Designing a minibinder against a methyltransferase type 11 domain-containing protein

The target is a methyltransferase type 11 domain-containing protein from Candidatus Methanosuratincola.

Target sequence: MKTRIAEDYNATAGIYDMRYREEQQLKIGFLLNRVRLRDGDTVIDAGCGTGLLLESVSERAKAWLVGIDSSIGMLREAKRKGIEADLVLGDVENMPFKDGVADAAFSVSVIQLAENPERAISEIRRITKAGGAIGISYLKRAGIEPPLAAGIRAAVHASETLKDIFITGFRED

Starting binder: MSKETKKAIKELEKIAEENEELRKLIVKKGGALLAGLSKPSDEEKEELFHPFEEVYKEVKKAEKK

Folding the sequences together gives this model.
Amino acid sequence: MKTRIAEDYNATAGIYDMRYREEQQLKIGFLLNRVRLRDGDTVIDAGCGTGLLLESVSERAKAWLVGIDSSIGMLREAKRKGIEADLVLGDVENMPFKDGVADAAFSVSVIQLAENPERAISEIRRITKAGGAIGISYLKRAGIEPPLAAGIRAAVHASETLKDIFITGFRED
Amino acid sequence: MSKETKKAIKELEKIAEENEELRKLIVKKGGALLAGLSKPSDEEKEELFHPFEEVYKEVKKAEKK
């Protein structure tokens, strides 16, 4: 499934990138407008794709940007665009980051693609510092339980115009 | 960052770029750094990542088969 999505994206990348970018930017803005970012923050984007969220973060703060994605095609595109980030080929359900390293961690419309979304959420929490910011979105239709009991203190938002549920908050401890 | 860690990172990047089957194993076993910034320092990066040497050992073992 992940490989087929990447192949489809590559075949029609120009058209899908423009429309997909517009939708993704709205989701990214929704999350970033509700999270405080500071210069010197370490920011990890779990399922970073071509780096759209990382670009938006760079416009708001001088942060150490780190992206992880399982698609080599997406990461090649992020690299070709010159995104100033550390880019990791990996799985959001088993990330090569130590515990509590990120000041902010994000995942935009990604965890519904995981084999086990709860594991992806647990990894996002694990890599985030105590008190660190967390911004997650996922498709409403995925039926994923909001992670309110998973050591994340968060608000749950449903947009009338966007297809995602949005979770914004912080890691409790 | 040790010379062995830097070597593992570079070798994993090359394998991930060139070999689809081993790329899947890399993703499963913990990942690879494909594009690295010159800053922050190597010491700061070591504070972020689990050691890539373990992924590299698994990939080299599989490559010999």

Every structure and outcome here is a computed prediction, and no affinity has been measured.

Round 1. The binder takes E13→I and L48→K. E13 forms a salt bridge with target K79, and L48 sits against target W64, V66, F97 and V101. The variant is predicted to bind far worse than the starting design, which remains the running best. I13 finds no steady partner, while K48 hydrogen-bonds to target T42 but leaves V66 and F97. A charge in that hydrophobic patch is probably costly, though the two substitutions cannot be separated.

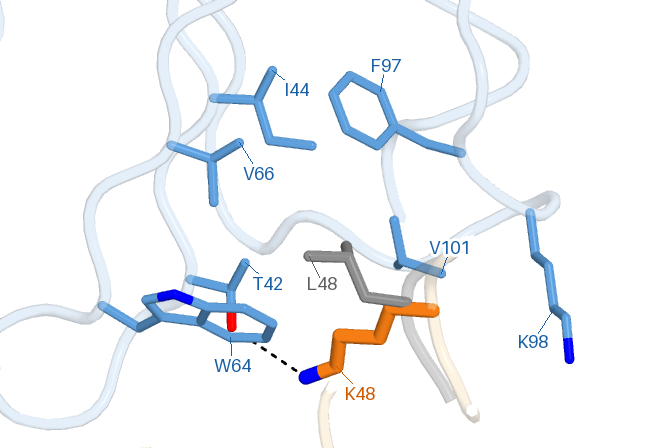
L48→K beside target T42, W64, V66, F97 and V101, with the old side chain gray, the new one orange and target residues blue. Here and below, any dashes link polar atoms that lie close in one sampled model; the discussion ignores those that don't recur across predictions.

Round 2. Next come A32→R and F52→H. Binder A32 pairs its backbone with target L89, and F52 grazes target P96. Against the running best, the predicted advantage lies heavily with the running best. The variant has no reliable docked position, so neither substitution can be singled out.

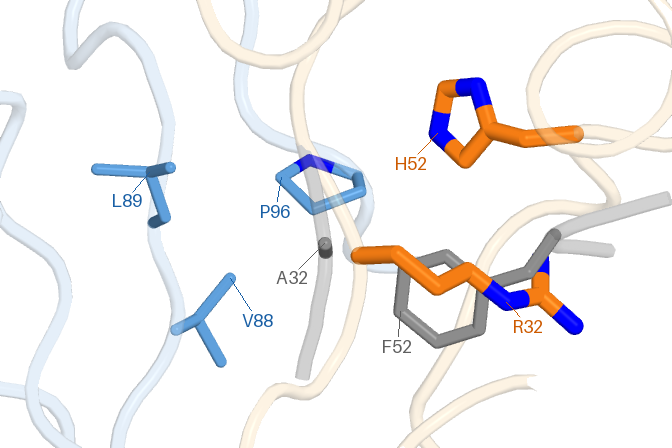
A32→R and F52→H with target V88, L89 and P96.

Round 3. P40→V changes a binder loop residue that rests on target W64. With it, the target is expected to be held more tightly, and the variant becomes the running best. V40 keeps the W64 contact. Nearby, binder L37 trades some packing for backbone pairing with target A85, and S38 gains a hydrogen bond to target D86. Removing the proline ring plausibly lets the loop settle along the target's backbone.

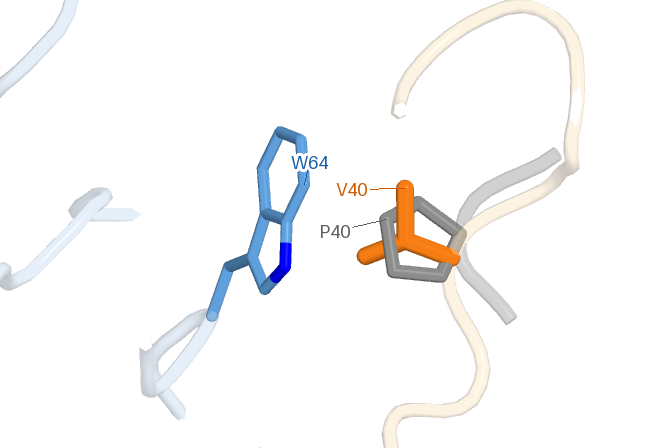
P40→V next to target W64.

Round 4. E44→K alters a residue in the binder's third helix that only brushes target W64. The variant is modelled as about as good a binder as the running best and is not kept. K44 lies against W64, but binder E13 loses its salt bridge to target K79, so small gains and losses may cancel.

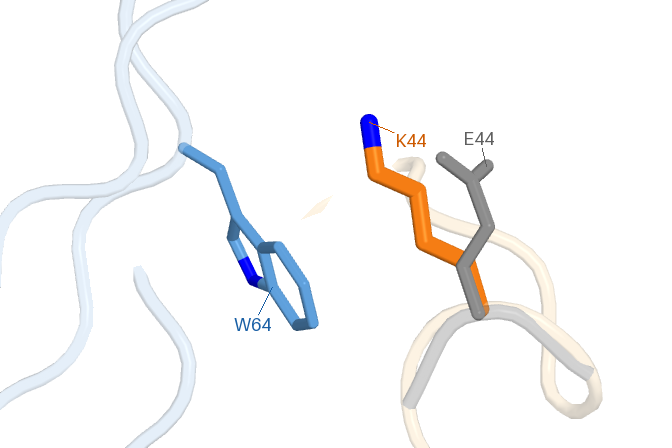
E44→K next to target W64.

Round 5. K45→R replaces a binder lysine that leans on target W64 and forms a salt bridge with target D86. The computed comparison is roughly a tie, so K45 stays. R45 gives up W64 but keeps the salt bridge, suggesting that either long cation serves.

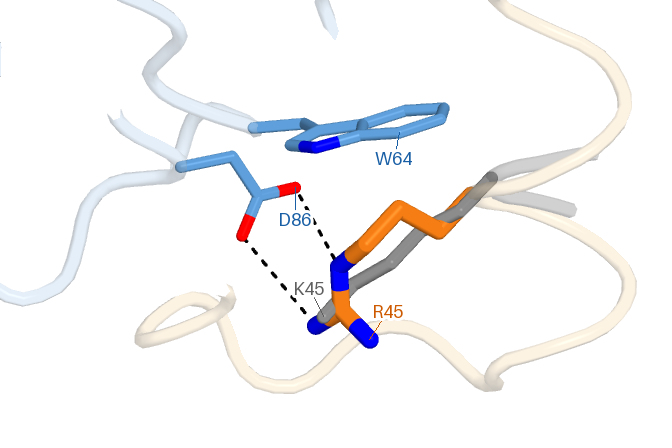
K45→R with target W64 and D86.

Round 6. E44→K is now paired with E47→G. Binder E44 skims target W64, and E47 skims target K98 and V101. The target should be held about equally tightly, by prediction, and neither is adopted. K44 again meets W64, and G47 stays marginal, so the glutamate at 47 probably contributes little.

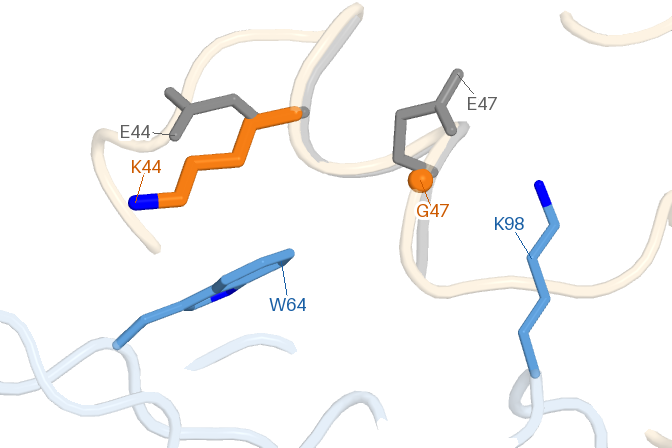
E47→G and E44→K with target W64 and K98.

Round 7. E44→I puts a branched hydrophobe at the same binder position on the fringe of target W64. The variant is predicted to be a far worse binder than the running best and is dropped. I44 packs against W64, while binder L33 and A35 lose contact with target D86 and K79, respectively. Lysine makes the W64 contact without penalty, so the contacts do not readily explain this drop.

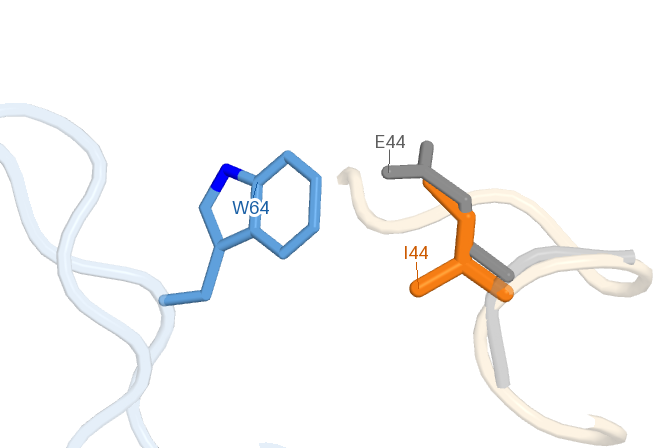
E44→I next to target W64.

Round 8. The substitutions are E17→R and L34→M. Binder E17 forms a salt bridge with target R76. L34, on the binder's strand, nestles among target I72, L75 and L89 and pairs its backbone with target L87. The running best holds a large predicted advantage and stands. The pose shifts, R17 has no lasting contact, and M34 moves to target V88. Repulsion from R76 and loss of the leucine's fit could both contribute.

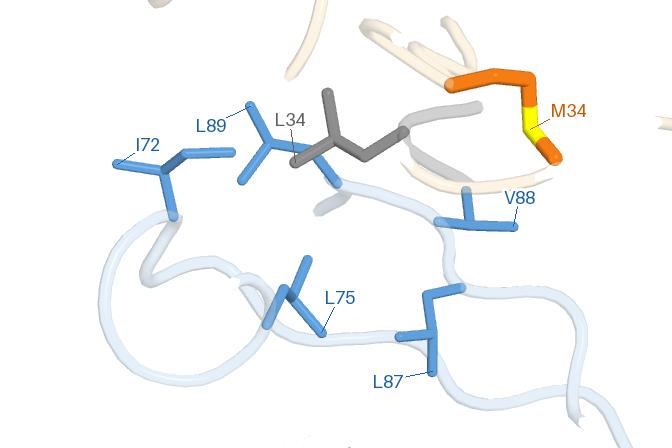
L34→M among target I72, L75, L87, V88 and L89.

Round 9. K28→P comes with V40→L. Binder K28 has a backbone hydrogen bond to target N94, and V40 rests on target W64. The pair is expected to hold the target far more weakly and is discarded. No convincing complex emerges. Proline may distort the binder's second helix, but the leucine is not tested alone.

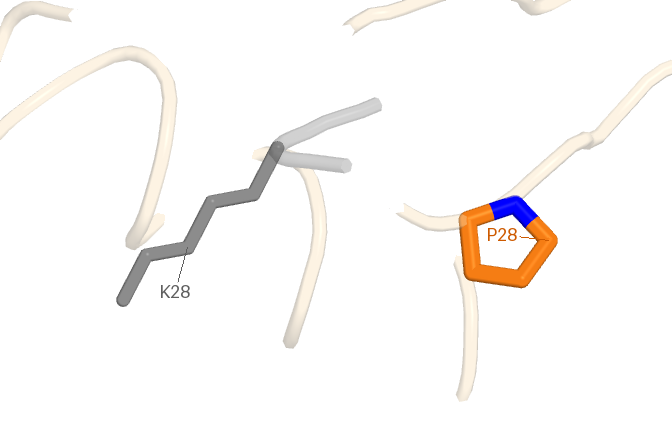
K28→P laid onto the earlier design's pose, with no target residue close enough to draw.

Round 10. V40→G and L48→A shrink two binder side chains. Both touch target W64, and L48 also reaches target F97 and V101. The variant is modelled as a worse binder than the running best and is set aside. G40 exchanges W64 for a backbone hydrogen bond to target D86, A48 falls short of F97, and binder A35 unpairs from target L87. Thinner hydrophobic packing is a likely cause.

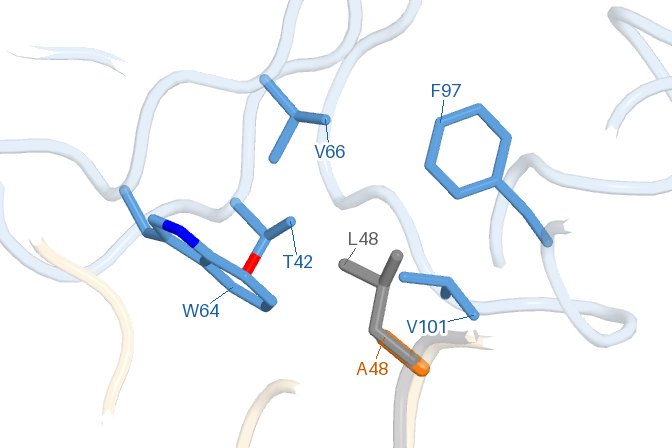
L48→A with target W64, V66, F97 and V101.

Round 11. G31→L adds a side chain just before the binder's strand, where the glycine lightly contacts target L89 and G90. The prediction strongly favors the running best, so G31 stays. The variant cannot be placed with confidence. This turn may need glycine's small size or its unusual backbone angles.

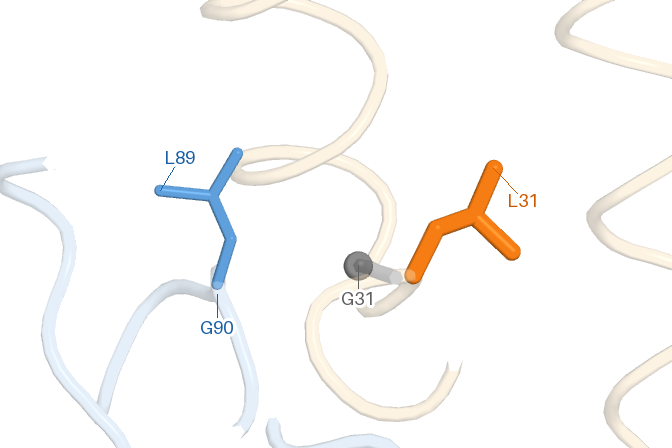
G31→L laid onto the earlier design's pose, near target L89 and G90.

Round 12. L34→F and A35→I change neighbors on the binder's strand. L34 contacts target I72, L75 and L89, A35 contacts target K79 and L87, and both pair with the L87 backbone. A far weaker hold on the target is predicted, and neither is kept. F34 moves to target V88, I35 takes over I72 and L75, and binder L33 now pairs with L89. The strand appears to slip in register, and binder E13 and E17 lose their salt bridges.

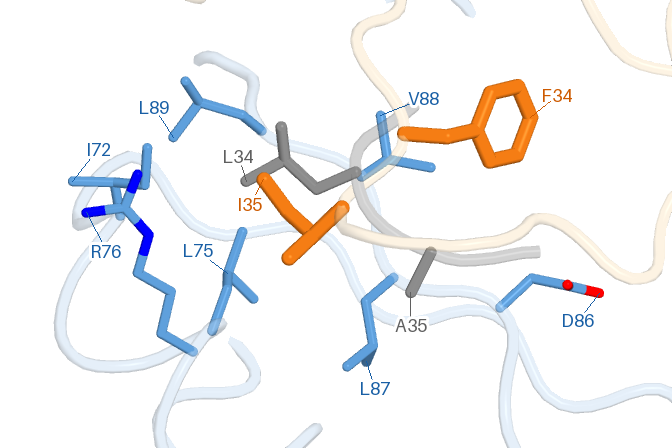
A35→I and L34→F with target I72, L75, L87, V88 and L89.

Round 13. L37→F enlarges a binder loop residue that lies against target E84 and makes backbone hydrogen bonds with target A85 and D86. The variant is a worse predicted binder than the running best, so L37 remains. F37 spreads onto target K79, G82 and I83 but loses the D86 bond. The added surface apparently does not repay disturbing the loop.

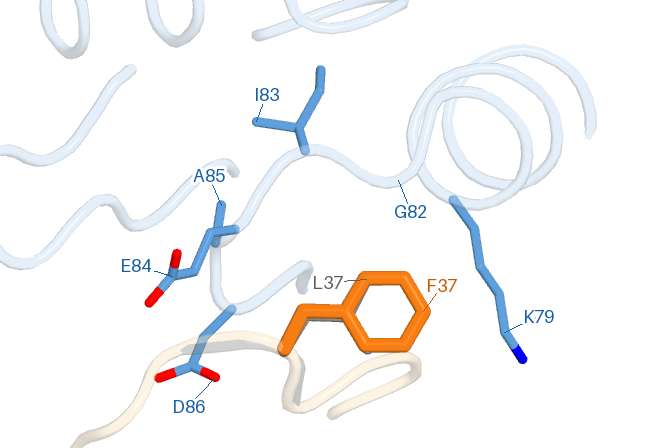
L37→F with target K79, G82, I83, E84, A85 and D86.

Round 14. K45→H revisits the binder lysine that touches target W64 and pairs with the charge of target D86. The computed advantage goes to the running best, which is retained. H45 still touches D86, but without a salt bridge. Since arginine also leaves W64 and is tolerated, the missing charge pair is the likelier cause.

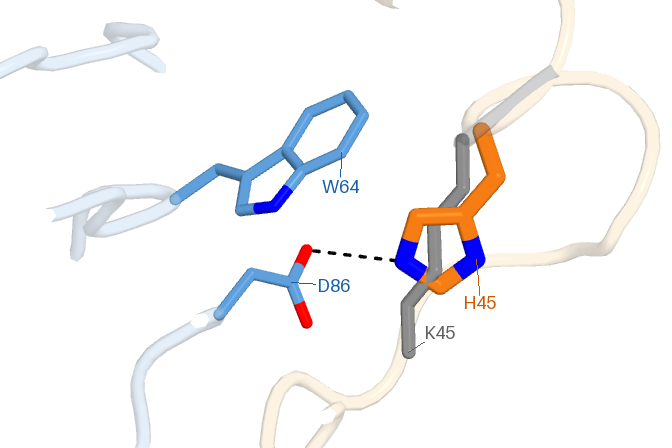
K45→H with target W64 and D86.

Round 15. A35→W is combined with P51→G. Binder A35 sits against target K79 and L87, while P51 has no consistent target contact. The target is predicted to be held more tightly, and both substitutions enter the running best. W35 keeps the backbone pairing with L87 and extends across target L75, R76 and K79, although binder E13 loses its bridge to K79. The indole probably buries a broad patch of that target helix. G51 makes no steady contact, but an effect through the backbone cannot be excluded.

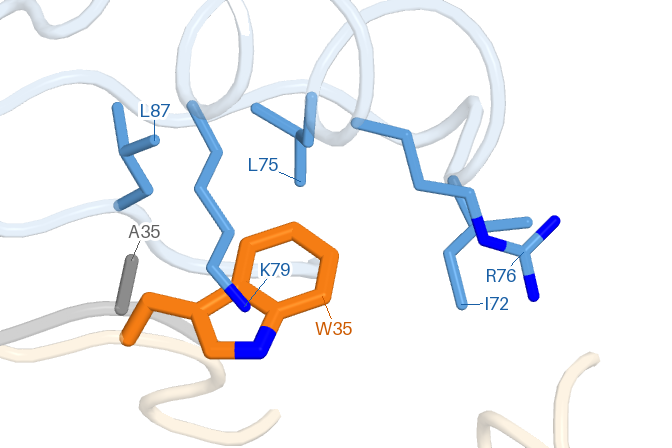
A35→W with target I72, L75, R76, K79 and L87.

Round 16. The binder takes R23→Y and L33→M. R23 lies on target I72 and L89, near the like charge of target R76, and L33 touches target D86. The variant is modelled as a far worse binder than the running best and is dropped. Y23 keeps the packing without the charge, and M33 adds target V88. These contacts leave the loss unexplained.

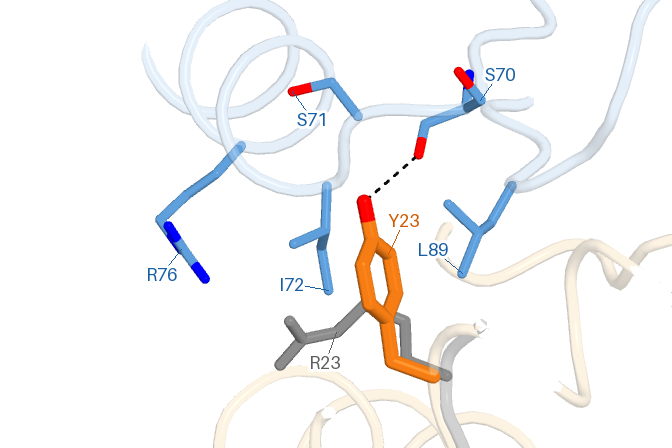
R23→Y near target I72, R76 and L89.

Round 17. E47→K reverses a binder charge at the margin of target K98 and V101. Predicted binding is about level with the running best, so E47 stays. K47 is just as peripheral, which agrees with the tolerance of glycine here.

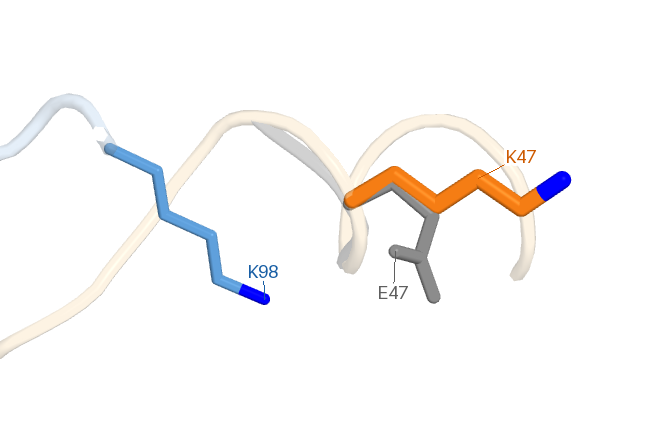
E47→K near target K98.

Round 18. L48→D replaces the binder leucine that sits against target W64, F97 and V101 and pairs its backbone with target K98. The target is expected to be held far more weakly, and L48 is kept. D48 loses both F97 and the backbone pairing. Burying a carboxylate here is probably expensive, and the lysine and alanine variants likewise lose F97.

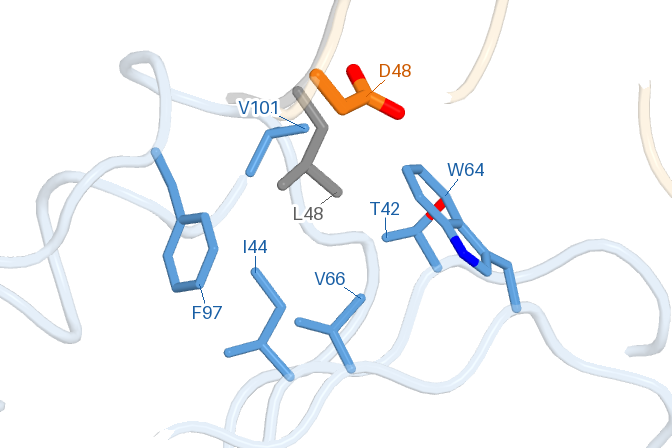
L48→D with target W64, V66, F97 and V101.

Round 19. S38→F comes with F49→H. Binder S38 touches target A85 and hydrogen-bonds to target D86, and F49 rests on target V88 and F97. The variant is predicted to bind far worse than the running best and is not adopted. F38 reaches target W64 but gives up the D86 bonds, and H49 loses V88. Either loss could account for the result.

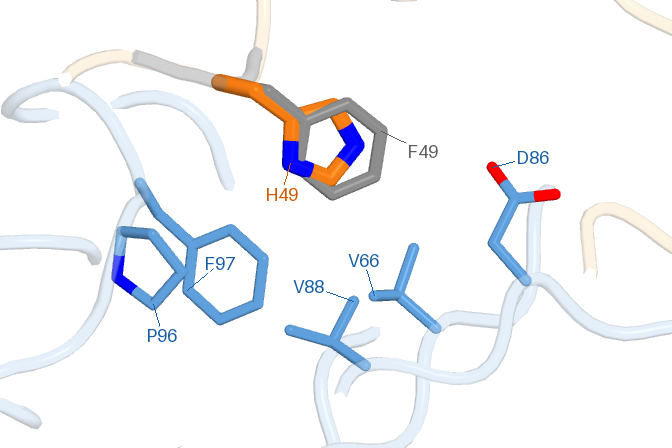
F49→H with target V66, D86, V88, P96 and F97.

The best design overall is the round 15 variant, which carries A35→W, P40→V and P51→G. It is predicted to bind far better than the start, with a confidently modelled interface.

Final binder: MSKETKKAIKELEKIAEENEELRKLIVKKGGALLWGLSKVSDEEKEELFHGFEEVYKEVKKAEKK

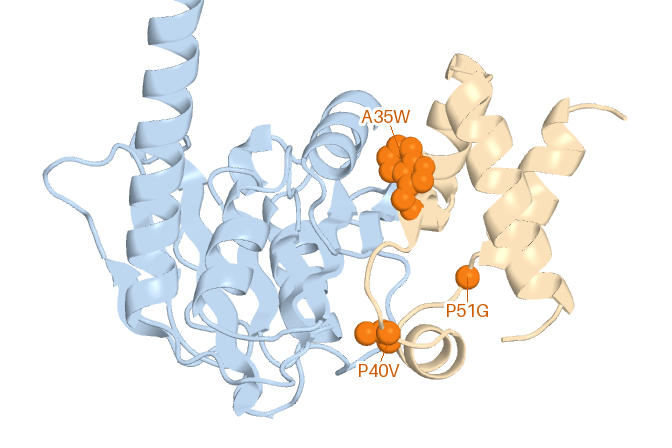
The whole final complex, with the target pale blue, the binder pale orange and the side chains that differ from the start as orange spheres.

The predictions favor a binder that lays residues 32 to 38 along the target's backbone from A85 to L89, with hydrophobic packing on both sides. On one side, binder L34 meets target I72 and L89, and a large aromatic at 35 covers target L75, R76 and K79, though tryptophan is tested only alongside G51. On the other, the models favor valine over proline at binder 40, against target W64, and retain L48 and F49 around target F97. Binder L48 and H50 also pair with the backbone of target K98 and P96, respectively.

Among polar contacts, the predictions favor lysine or arginine at binder 45 for target D86. The best design also keeps S38 on D86 and E17 opposite target R76, though neither is probed alone. The bridge from binder E13 to target K79 looks dispensable, and binder position 47 is permissive.

The predictions argue against a charged or small residue at binder 48, leucine in place of G31, isoleucine at 44, phenylalanine at 37 and histidine at 45. Both variants that replace L34 also fare poorly, each with a second substitution. Extra contact seems to help only when the backbone pairing survives.